Client: How does an antibody grip a surface where greasy side chains lie right beside charged ones? That is the problem at this site on UPF0146 protein HA275_00930, from a Halobacteriales archaeon.

The target sequence: MHSDSTTSLLSILRPFKRLVEVGIGSRFDVAHSLSENRIIVATDIHQCNPPDGVQFVLDDICDPLLDLYSKADIIYALNLPPELHQPTLNVALQVKSKFLFTTLGNDFPEIPVRIETTPGETIYWALE

The starting antibody Fv: VH: EVQLLESGGGLVQPGGSLRLSCAASGFSISNSDMNWVRQAPGKGLEWVSSIYSNNGATYYADSVKGRFTISRDNSKNTLYLQMNSLRAEDTAVYYCAGETLIPAIDVWGQGTTVTVSS VL: DIQMTQSPSSLSASVGDRVTITCRSSQRSGSAVNWYQQKPGKAPKLLIFVAKILQSGVPSRFRGSGSETDFTLTISGLQPEDSATYYCQQNYNSPLTFGGGTKVEIK

Computed backbone of the complex, before any changes:
Amino acid sequence: MHSDSTTSLLSILRPFKRLVEVGIGSRFDVAHSLSENRIIVATDIHQCNPPDGVQFVLDDICDPLLDLYSKADIIYALNLPPELHQPTLNVALQVKSKFLFTTLGNDFPEIPVRIETTPGETIYWALE
Amino acid sequence: EVQLLESGGGLVQPGGSLRLSCAASGFSISNSDMNWVRQAPGKGLEWVSSIYSNNGATYYADSVKGRFTISRDNSKNTLYLQMNSLRAEDTAVYYCAGETLIPAIDVWGQGTTVTVSS
Amino acid sequence: DIQMTQSPSSLSASVGDRVTITCRSSQRSGSAVNWYQQKPGKAPKLLIFVAKILQSGVPSRFRGSGSETDFTLTISGLQPEDSATYYCQQNYNSPLTFGGGTKVEIK
């Protein structure tokens, strides 16, 4: 059973076929669910061990290997720290990817976004 | 679960034709950059042809230009290589090869053997 | 087209050795170079992508490095199962192209 957050995120992300999750951390449920019939890449500056089906790559979005992102239809980030909003936007612009993210608690977007409210999440669309 | 499966190889005389097929499962070829890569007996890997997902553009090695045609049928999730005017130097194992999400060939088939001999 | 010049064409080394394979691109290629391992009778297998990122399941004794024109695959602590042919491949510009291969044999 998926939480309202997970249900909302999957509803938004399932139409995309080549996805990169930035800053996966310890939350694997969204990427794992997406990975059943597509290949999804997940990145973080710290080693993470997501389930099989998610290709993890150690990468710092502030000093990225840009060619890693070159085939993404969408870059997404869950609970993206404010200091990473602009660096992630820069990568998405350079590789011409869509970009959406969510934030923790009282954090606000540091970049221009369109807001989409769902039952489980507030989604910030930085590049459509 | 991600798999490519080639078929259609065989023995053919010079000047003949073959059509190779590559059935994909576990991912969609419409969103992938797909390739044929061949390997002659005892030789290295030689890129043959590509079809790109974003615009459908096709590219061919000079050695096969005008004789080979890459195509795909997205409804059947299948890649094809039509090989005409075959020559002895076309004898090789032909691999179907996919670039799915990462910028590398991350899915390879087992290969199908084409032998061009009198 | 970008040509990939790979050297050496073959080498022989002992278990535990450090071996180095180089690949030179005829044009600047960023970090868009991949490395593949192929054992006899088998399809190639991706080892390294984007010059230095290990594919899942690849042992940490494999290391990729380099950028632009000069790329290196290093095996530190060669094992018997590393007996194979290794190929570099650029993915910077269409069409993709492979190096000529390096056959690694165990003494």
């Amino acid at each position: 059973m998926h939480s309202d957050s997970t249900t909302s995120l999957l509803s938004i992300l399932r139409p995309f076929k080549r996805l990169v999750e930035v800053g996966i951390g310890s939350r694997f449920d969204v990427a794992h669910s997406l990975s059943e019939n597509r290949i999804i890449v997940a990145t973080d500056i710290h080693q993470c061990n997501p389930p099989d089906g998610v290709q993890f790559v150690l990468d710092d979005i502030c000093d990225p290997l840009l060619d890693l992102y070159s085939k993404a239809d969408i870059i997404y980030a869950l609970n993206l720290p404010p200091e990473l909003h602009q660096p992630t936007l820069n990568v998405a612009l350079q590789v011409k990817s869509k970009f959406l993210f969510t934030t923790l608690g009282n954090d606000f977007p540091e970049i221009p976004v369109r807001i989409e409210t769902t039952p489980g999440e507030t989604i910030y669309w930085a590049l459509e | 679960e991600v798999q490519l499966l080639e078929s259609g190889g065989g023995l053919v005389q010079p000047g003949g034709s073959l059509r190779l097929s590559c059935a994909a499962s576990g991912f969609s070829i419409s969103n992938s950059d797909m390739n044929w890569v061949r390997q002659a007996p005892g030789k290295g890997l030689e890129w043959v042809s590509s079809i790109y997902s974003n615009n459908g553009a096709t590219y061919y090695a000079d050695s096969v230009k005008g004789r080979f045609t890459i195509s795909r049928d997205n409804s059947k999730n299948t890649l094809y290589l039509q090989m005409n005017s075959l020559r002895a130097e076309d004898t090789a194992v032909y691999y179907c090869a996919g670039e799915t999400l990462i910028p590398a060939i991350d899915v390879w088939g087992q290969g199908t053997t084409v032998t061009v001999s009198s | 087209d970008i040509q990939m010049t790979q050297s050496p064409s073959s080498l022989s080394a002992s278990v535990g050795d450090r071996v180095t394979i180089t690949c030179r691109s005829s044009q600047r290629s960023g970090s868009a170079v991949n490395w593949y391992q192929q054992k006899p009778g088998k399809a190639p297998k991706l080892l390294i992508f984007v010059a230095k990122i290990l594919q899942s399941g690849v042992p940490s004794r494999f290391r990729g490095s380099g950028s632009e024109t000069d790329f290196t695959l290093t095996i530190s602590g060669l094992q018997p199962e590393d007996s194979a042919t290794y190929y570099c491949q650029q993915n910077y510009n269409s069409p993709l192209t492979f190096g000529g291969g390096t056959k690694v044999e165990i003494k």

Consultant: It has to cover the hydrocarbon without leaving buried charges unpaired. Every structure and binding effect we discuss comes from computation, not measurement. Numbering runs sequentially along each chain, not by an antibody scheme.

At the start, heavy D33 and E99 form salt bridges with target K71. In CDR-H3, heavy L101 rests against target R18, L19, I39, I40 and V41, while CDR-L2 covers target V57, L65, D67 and L68. Each mutant is compared with the parent sequence, meaning the best design so far.

Client: Weaker or stronger: the binder with heavy L101I and P103D?

Consultant: Much weaker, by prediction. In the parent sequence, heavy L101 lies against the patch around target V41, and heavy P103 grazes target D67, L68, S70 and K71. The mutant has no reliable pose. Aspartate might repel target D67, or losing proline might loosen CDR-H3, but neither mutation can be blamed alone.

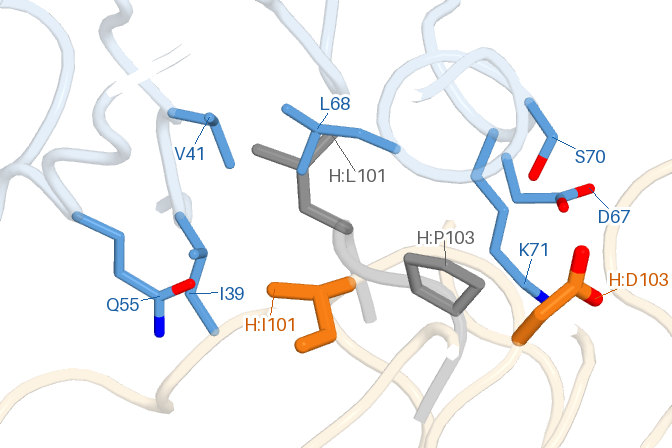
Heavy L101I and P103D are laid onto the earlier pose near target I39, V41, D67 and K71, with old side chains gray, new ones orange and target residues blue. In every panel, a dashed line is a polar contact in that particular model; the text follows the consensus of the predictions, so the two can differ.

Client: Do heavy E99K and P103F leave affinity intact?

Consultant: No, predicted affinity drops. These CDR-H3 mutations reverse a charge that pairs with target K71 and put a bulky ring at a glancing contact. Repulsion between lysines is plausible, though the mutant cannot be placed well enough to tell.

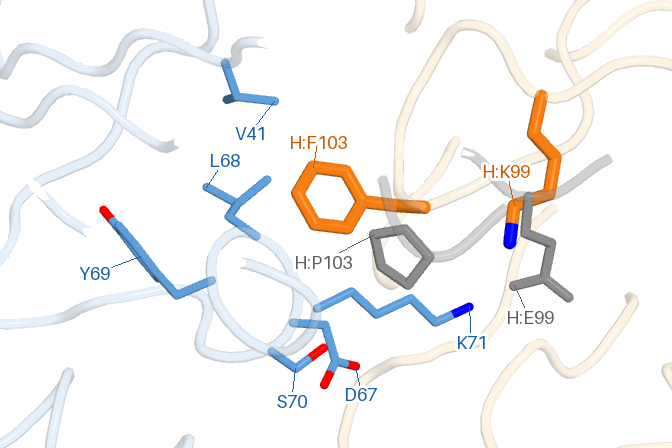
Heavy E99K and P103F are shown near target V41, D67, L68 and K71.

Client: What's the binding verdict on heavy I102L?

Consultant: Indifferent: no real change is predicted. Either isomer at this CDR-H3 position only brushes target V41 and K71. Nearby, heavy T100 trades its packing against target I39 for a backbone hydrogen bond to target R18. The parent sequence stays.

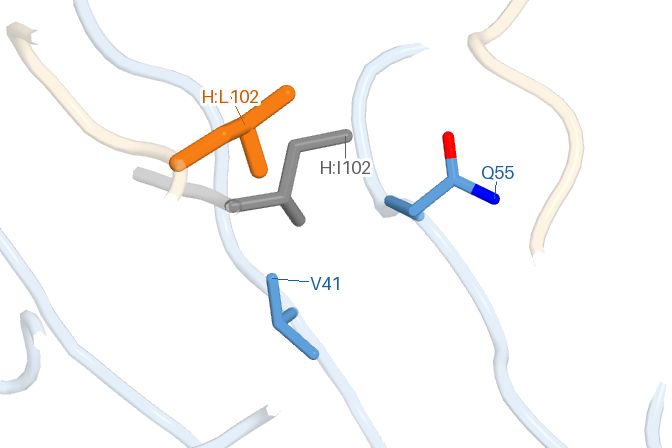
Heavy I102L is shown with target V41 and Q55.

Client: After heavy D106G and light I53M, does the antibody bind more or less avidly?

Consultant: Less avidly, the predictions suggest. Heavy D106 in CDR-H3 hardly reaches target I39, whereas light I53 in CDR-L2 sits against target V57, L65 and L68. Glycine and methionine both add flexibility, which may be costly, but without a dependable pose the cause stays open.

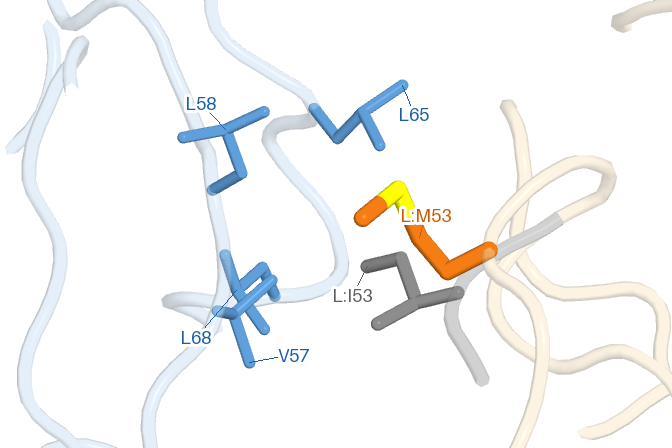
Light I53M is shown beside target V57, L65 and L68.

Client: Does heavy L101V reduce binding to the target?

Consultant: No, it greatly increases predicted binding. Valine keeps leucine's contacts with target R18 and V41, while those with L19, I39 and I40 fall away in this model. Elsewhere, heavy S30 and S53 gain backbone hydrogen bonds to target K17, and light Q55 gains a hydrogen bond to target Q55. My inference is that the shorter side chain lets neighboring loops settle closer. Heavy V101 enters the parent sequence.

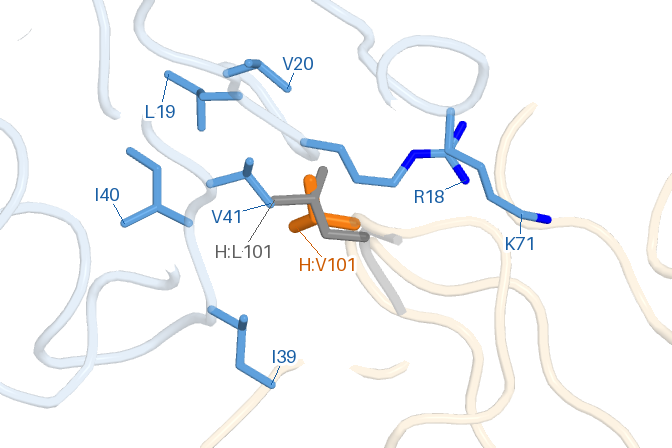
Heavy L101V is shown among target R18, L19, I39, I40 and V41.

Client: Does the mutant with heavy Y52K and light I53V represent an improvement in binding?

Consultant: Yes, a predicted improvement, though the contacts don't explain it. Heavy Y52 in CDR-H2 has no consistent partner, and its replacement puts a positive charge near target K71. Light V53 keeps target V57 but gives up L65 and L68, and light Q55 loses its hydrogen bond. Both mutations carry forward, their separate contributions unknown.

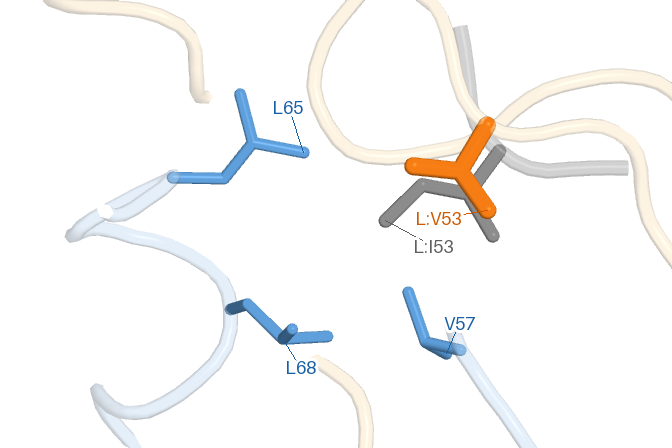
Light I53V is shown with target V57, L65 and L68.

Client: Is binding weaker or stronger with heavy D33Y and T100W?

Consultant: Far weaker, as computed. In the current parent sequence, heavy D33 in CDR-H1 bridges both target R18 and K71, and heavy T100 leans on target I39. Tyrosine cannot supply that negative charge, and tryptophan may crowd the interface. No trustworthy pose emerges to separate these explanations.

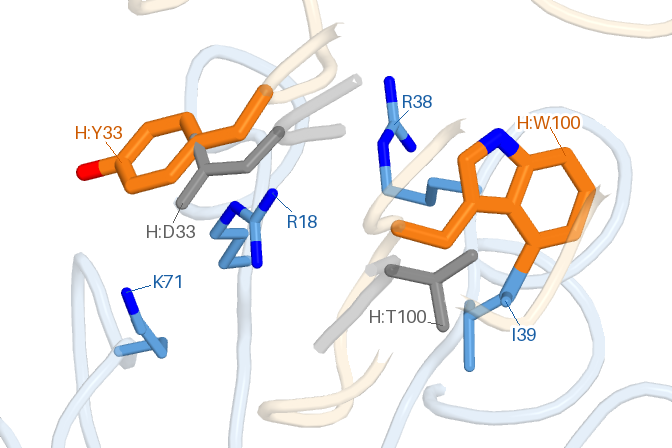
Heavy D33Y and T100W are shown near target R18, R38, I39 and K71.

Client: Does affinity stay intact with heavy D33W and N54Y?

Consultant: No, modelled affinity drops sharply. The acid pairing with target R18 and K71 is removed again, while heavy N54, a CDR-H2 residue skimming target R18 and D73, becomes a large aromatic. The new contacts are uncertain, but lost salt bridges and added bulk are both suspects.

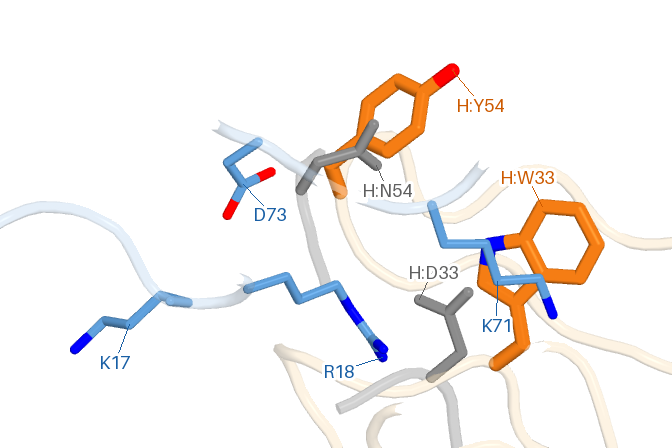
Heavy D33W and N54Y are shown with target K17, R18, K71 and D73.

Client: What's the verdict on heavy D33S with light A32G?

Consultant: Unfavorable: much weaker predicted binding, with no settled pose. Serine is small, so bulk alone is unlikely to explain the results at heavy 33; the missing charge fits them all. However, glycine also removes the methyl group of light A32, which touches target D67 from CDR-L1.

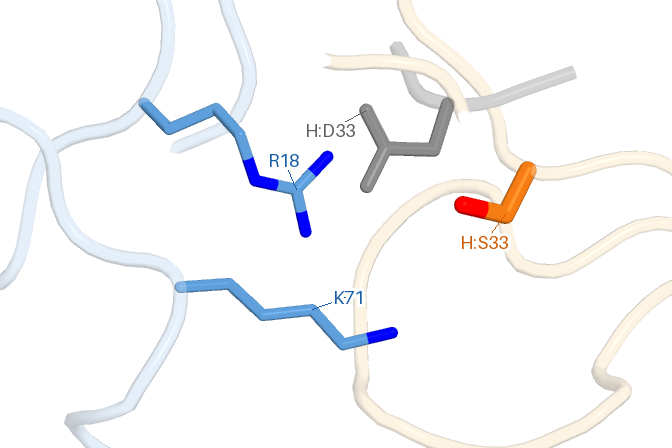
Heavy D33S is shown beside target R18 and K71.

Client: With heavy N54G and I102L, is the target bound more or less avidly?

Consultant: Less avidly, it seems from the model. Heavy G54 loses asparagine's faint contact with target R18 and D73. Heavy L102 sits more firmly on target V41, but heavy P103 comes away from target K71. Since I102L looks neutral in the starting design, suspicion leans toward the glycine, although the background differs.

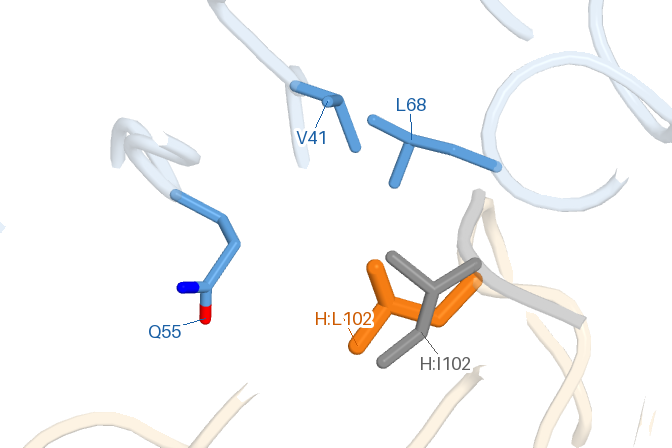
Heavy I102L is shown near target V41, Q55 and L68.

Client: Does heavy S53K reduce binding?

Consultant: Yes, it is predicted to reduce it severely. This CDR-H2 serine makes a backbone hydrogen bond to target K17. Lysine gives that up and reaches target D73 for a salt bridge, but lies against positively charged target R18. Its length and charge beside the arginine probably cost more than the new pair returns.

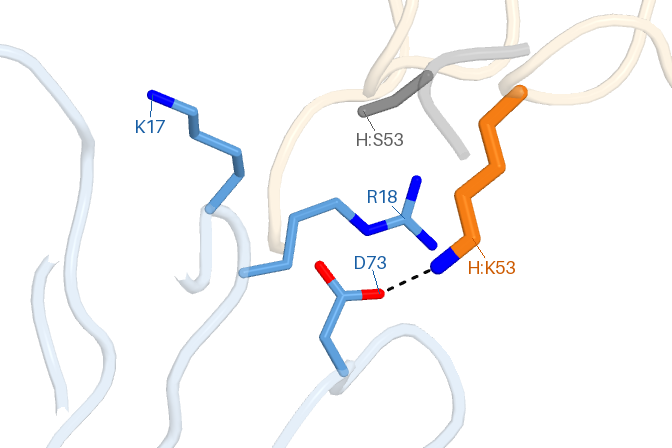
Heavy S53K is shown with target K17, R18 and D73.

Client: Is the mutant with heavy N31D and light F49I an improvement?

Consultant: No, a large regression in computed binding. Heavy D31 in CDR-H1 stays against target K17, adding a salt bridge to it and a backbone hydrogen bond to target R18. But light F49, a framework residue, covers target Q55 and V57, whereas isoleucine scarcely reaches V57 and L68. Heavy P103 also loses its packing against target K71. Losing the ring may outweigh the polar gains, though neither mutation appears alone.

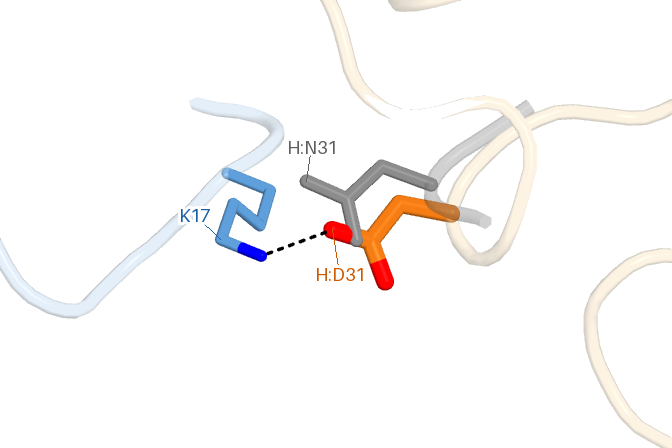
Heavy N31D is shown beside target K17, with the old binder laid onto the new pose.

Client: Weaker or stronger: the binder with heavy S53V and light G30S?

Consultant: Stronger, by prediction. Heavy V53 exchanges the hydrogen bond to target K17 for packing against target R18, without the charge that lysine brings. In CDR-L1, light S30 hydrogen-bonds to target D67, which glycine only grazes. Packing is lost between heavy P103 and target K71, and between light A32 and target D67. Either mutation could supply the gain, and both join the parent sequence.

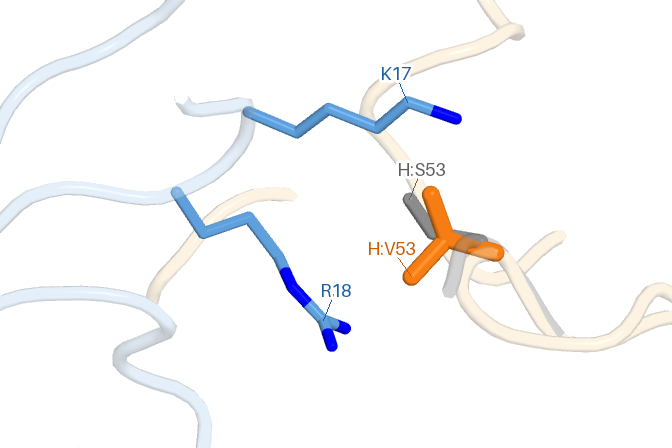
Heavy S53V is shown next to target K17 and R18.

Client: Do heavy F27H and D33N leave affinity intact?

Consultant: No, expected affinity falls steeply, and the mutant has no credible placement. Heavy F27 in CDR-H1 makes only slight contact with target N37. Asparagine at heavy 33 keeps roughly aspartate's shape but cannot form salt bridges with target R18 and K71. That points again to charge, though histidine could also disturb the loop.

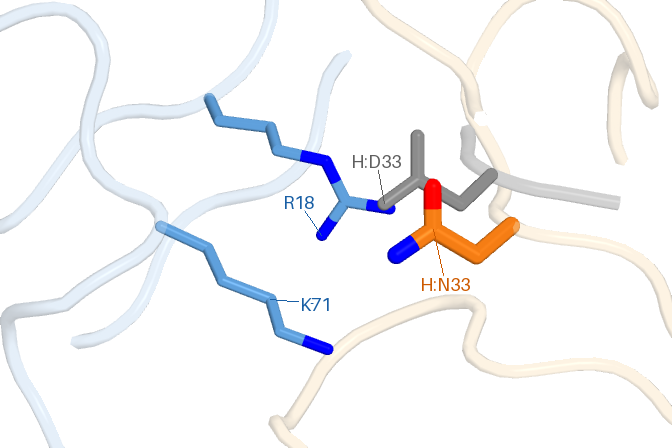
Heavy D33N is shown with target R18 and K71.

Client: Which design comes out best overall?

Consultant: The one carrying heavy Y52K, S53V and L101V with light G30S and I53V. It is predicted to bind far better than the start, through a confidently modelled interface.

Its sequence: VH: EVQLLESGGGLVQPGGSLRLSCAASGFSISNSDMNWVRQAPGKGLEWVSSIKVNNGATYYADSVKGRFTISRDNSKNTLYLQMNSLRAEDTAVYYCAGETVIPAIDVWGQGTTVTVSS VL: DIQMTQSPSSLSASVGDRVTITCRSSQRSSSAVNWYQQKPGKAPKLLIFVAKVLQSGVPSRFRGSGSETDFTLTISGLQPEDSATYYCQQNYNSPLTFGGGTKVEIK

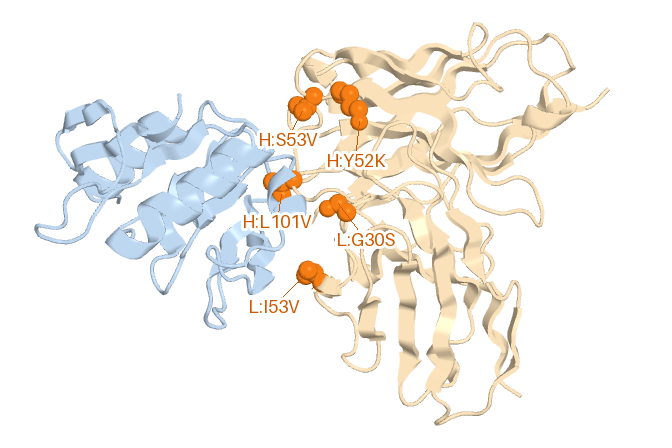
The whole final complex is shown with the target pale blue, the binder pale orange and side chains that differ from the start as orange spheres.

Client: So what does this target want from a binder?

Consultant: The predictions favor acids facing its basic residues: heavy D33 with target R18 and K71, and heavy E99 with K71. Every mutant replacing either fares worse, though each carries a second mutation.

They also favor compact hydrophobic side chains. The clearest case is valine at heavy 101, which in the final model meets target R18, I39, I40 and V41, beside heavy T100 on target I39. Heavy V53 on target R18 and light V53 on target V57 have support only from paired mutations, as does the hydroxyl of light S30 at target D67. Light F49 lays an aromatic ring over target Q55 and V57, and light V50 and K52 cover target L65.

The predictions argue against removing those acids, putting lysine at heavy 53 and, more tentatively, replacing light F49 or heavy P103. An added salt bridge is no guarantee of better predicted binding here, and a smaller side chain can serve better than one that touches more of the target.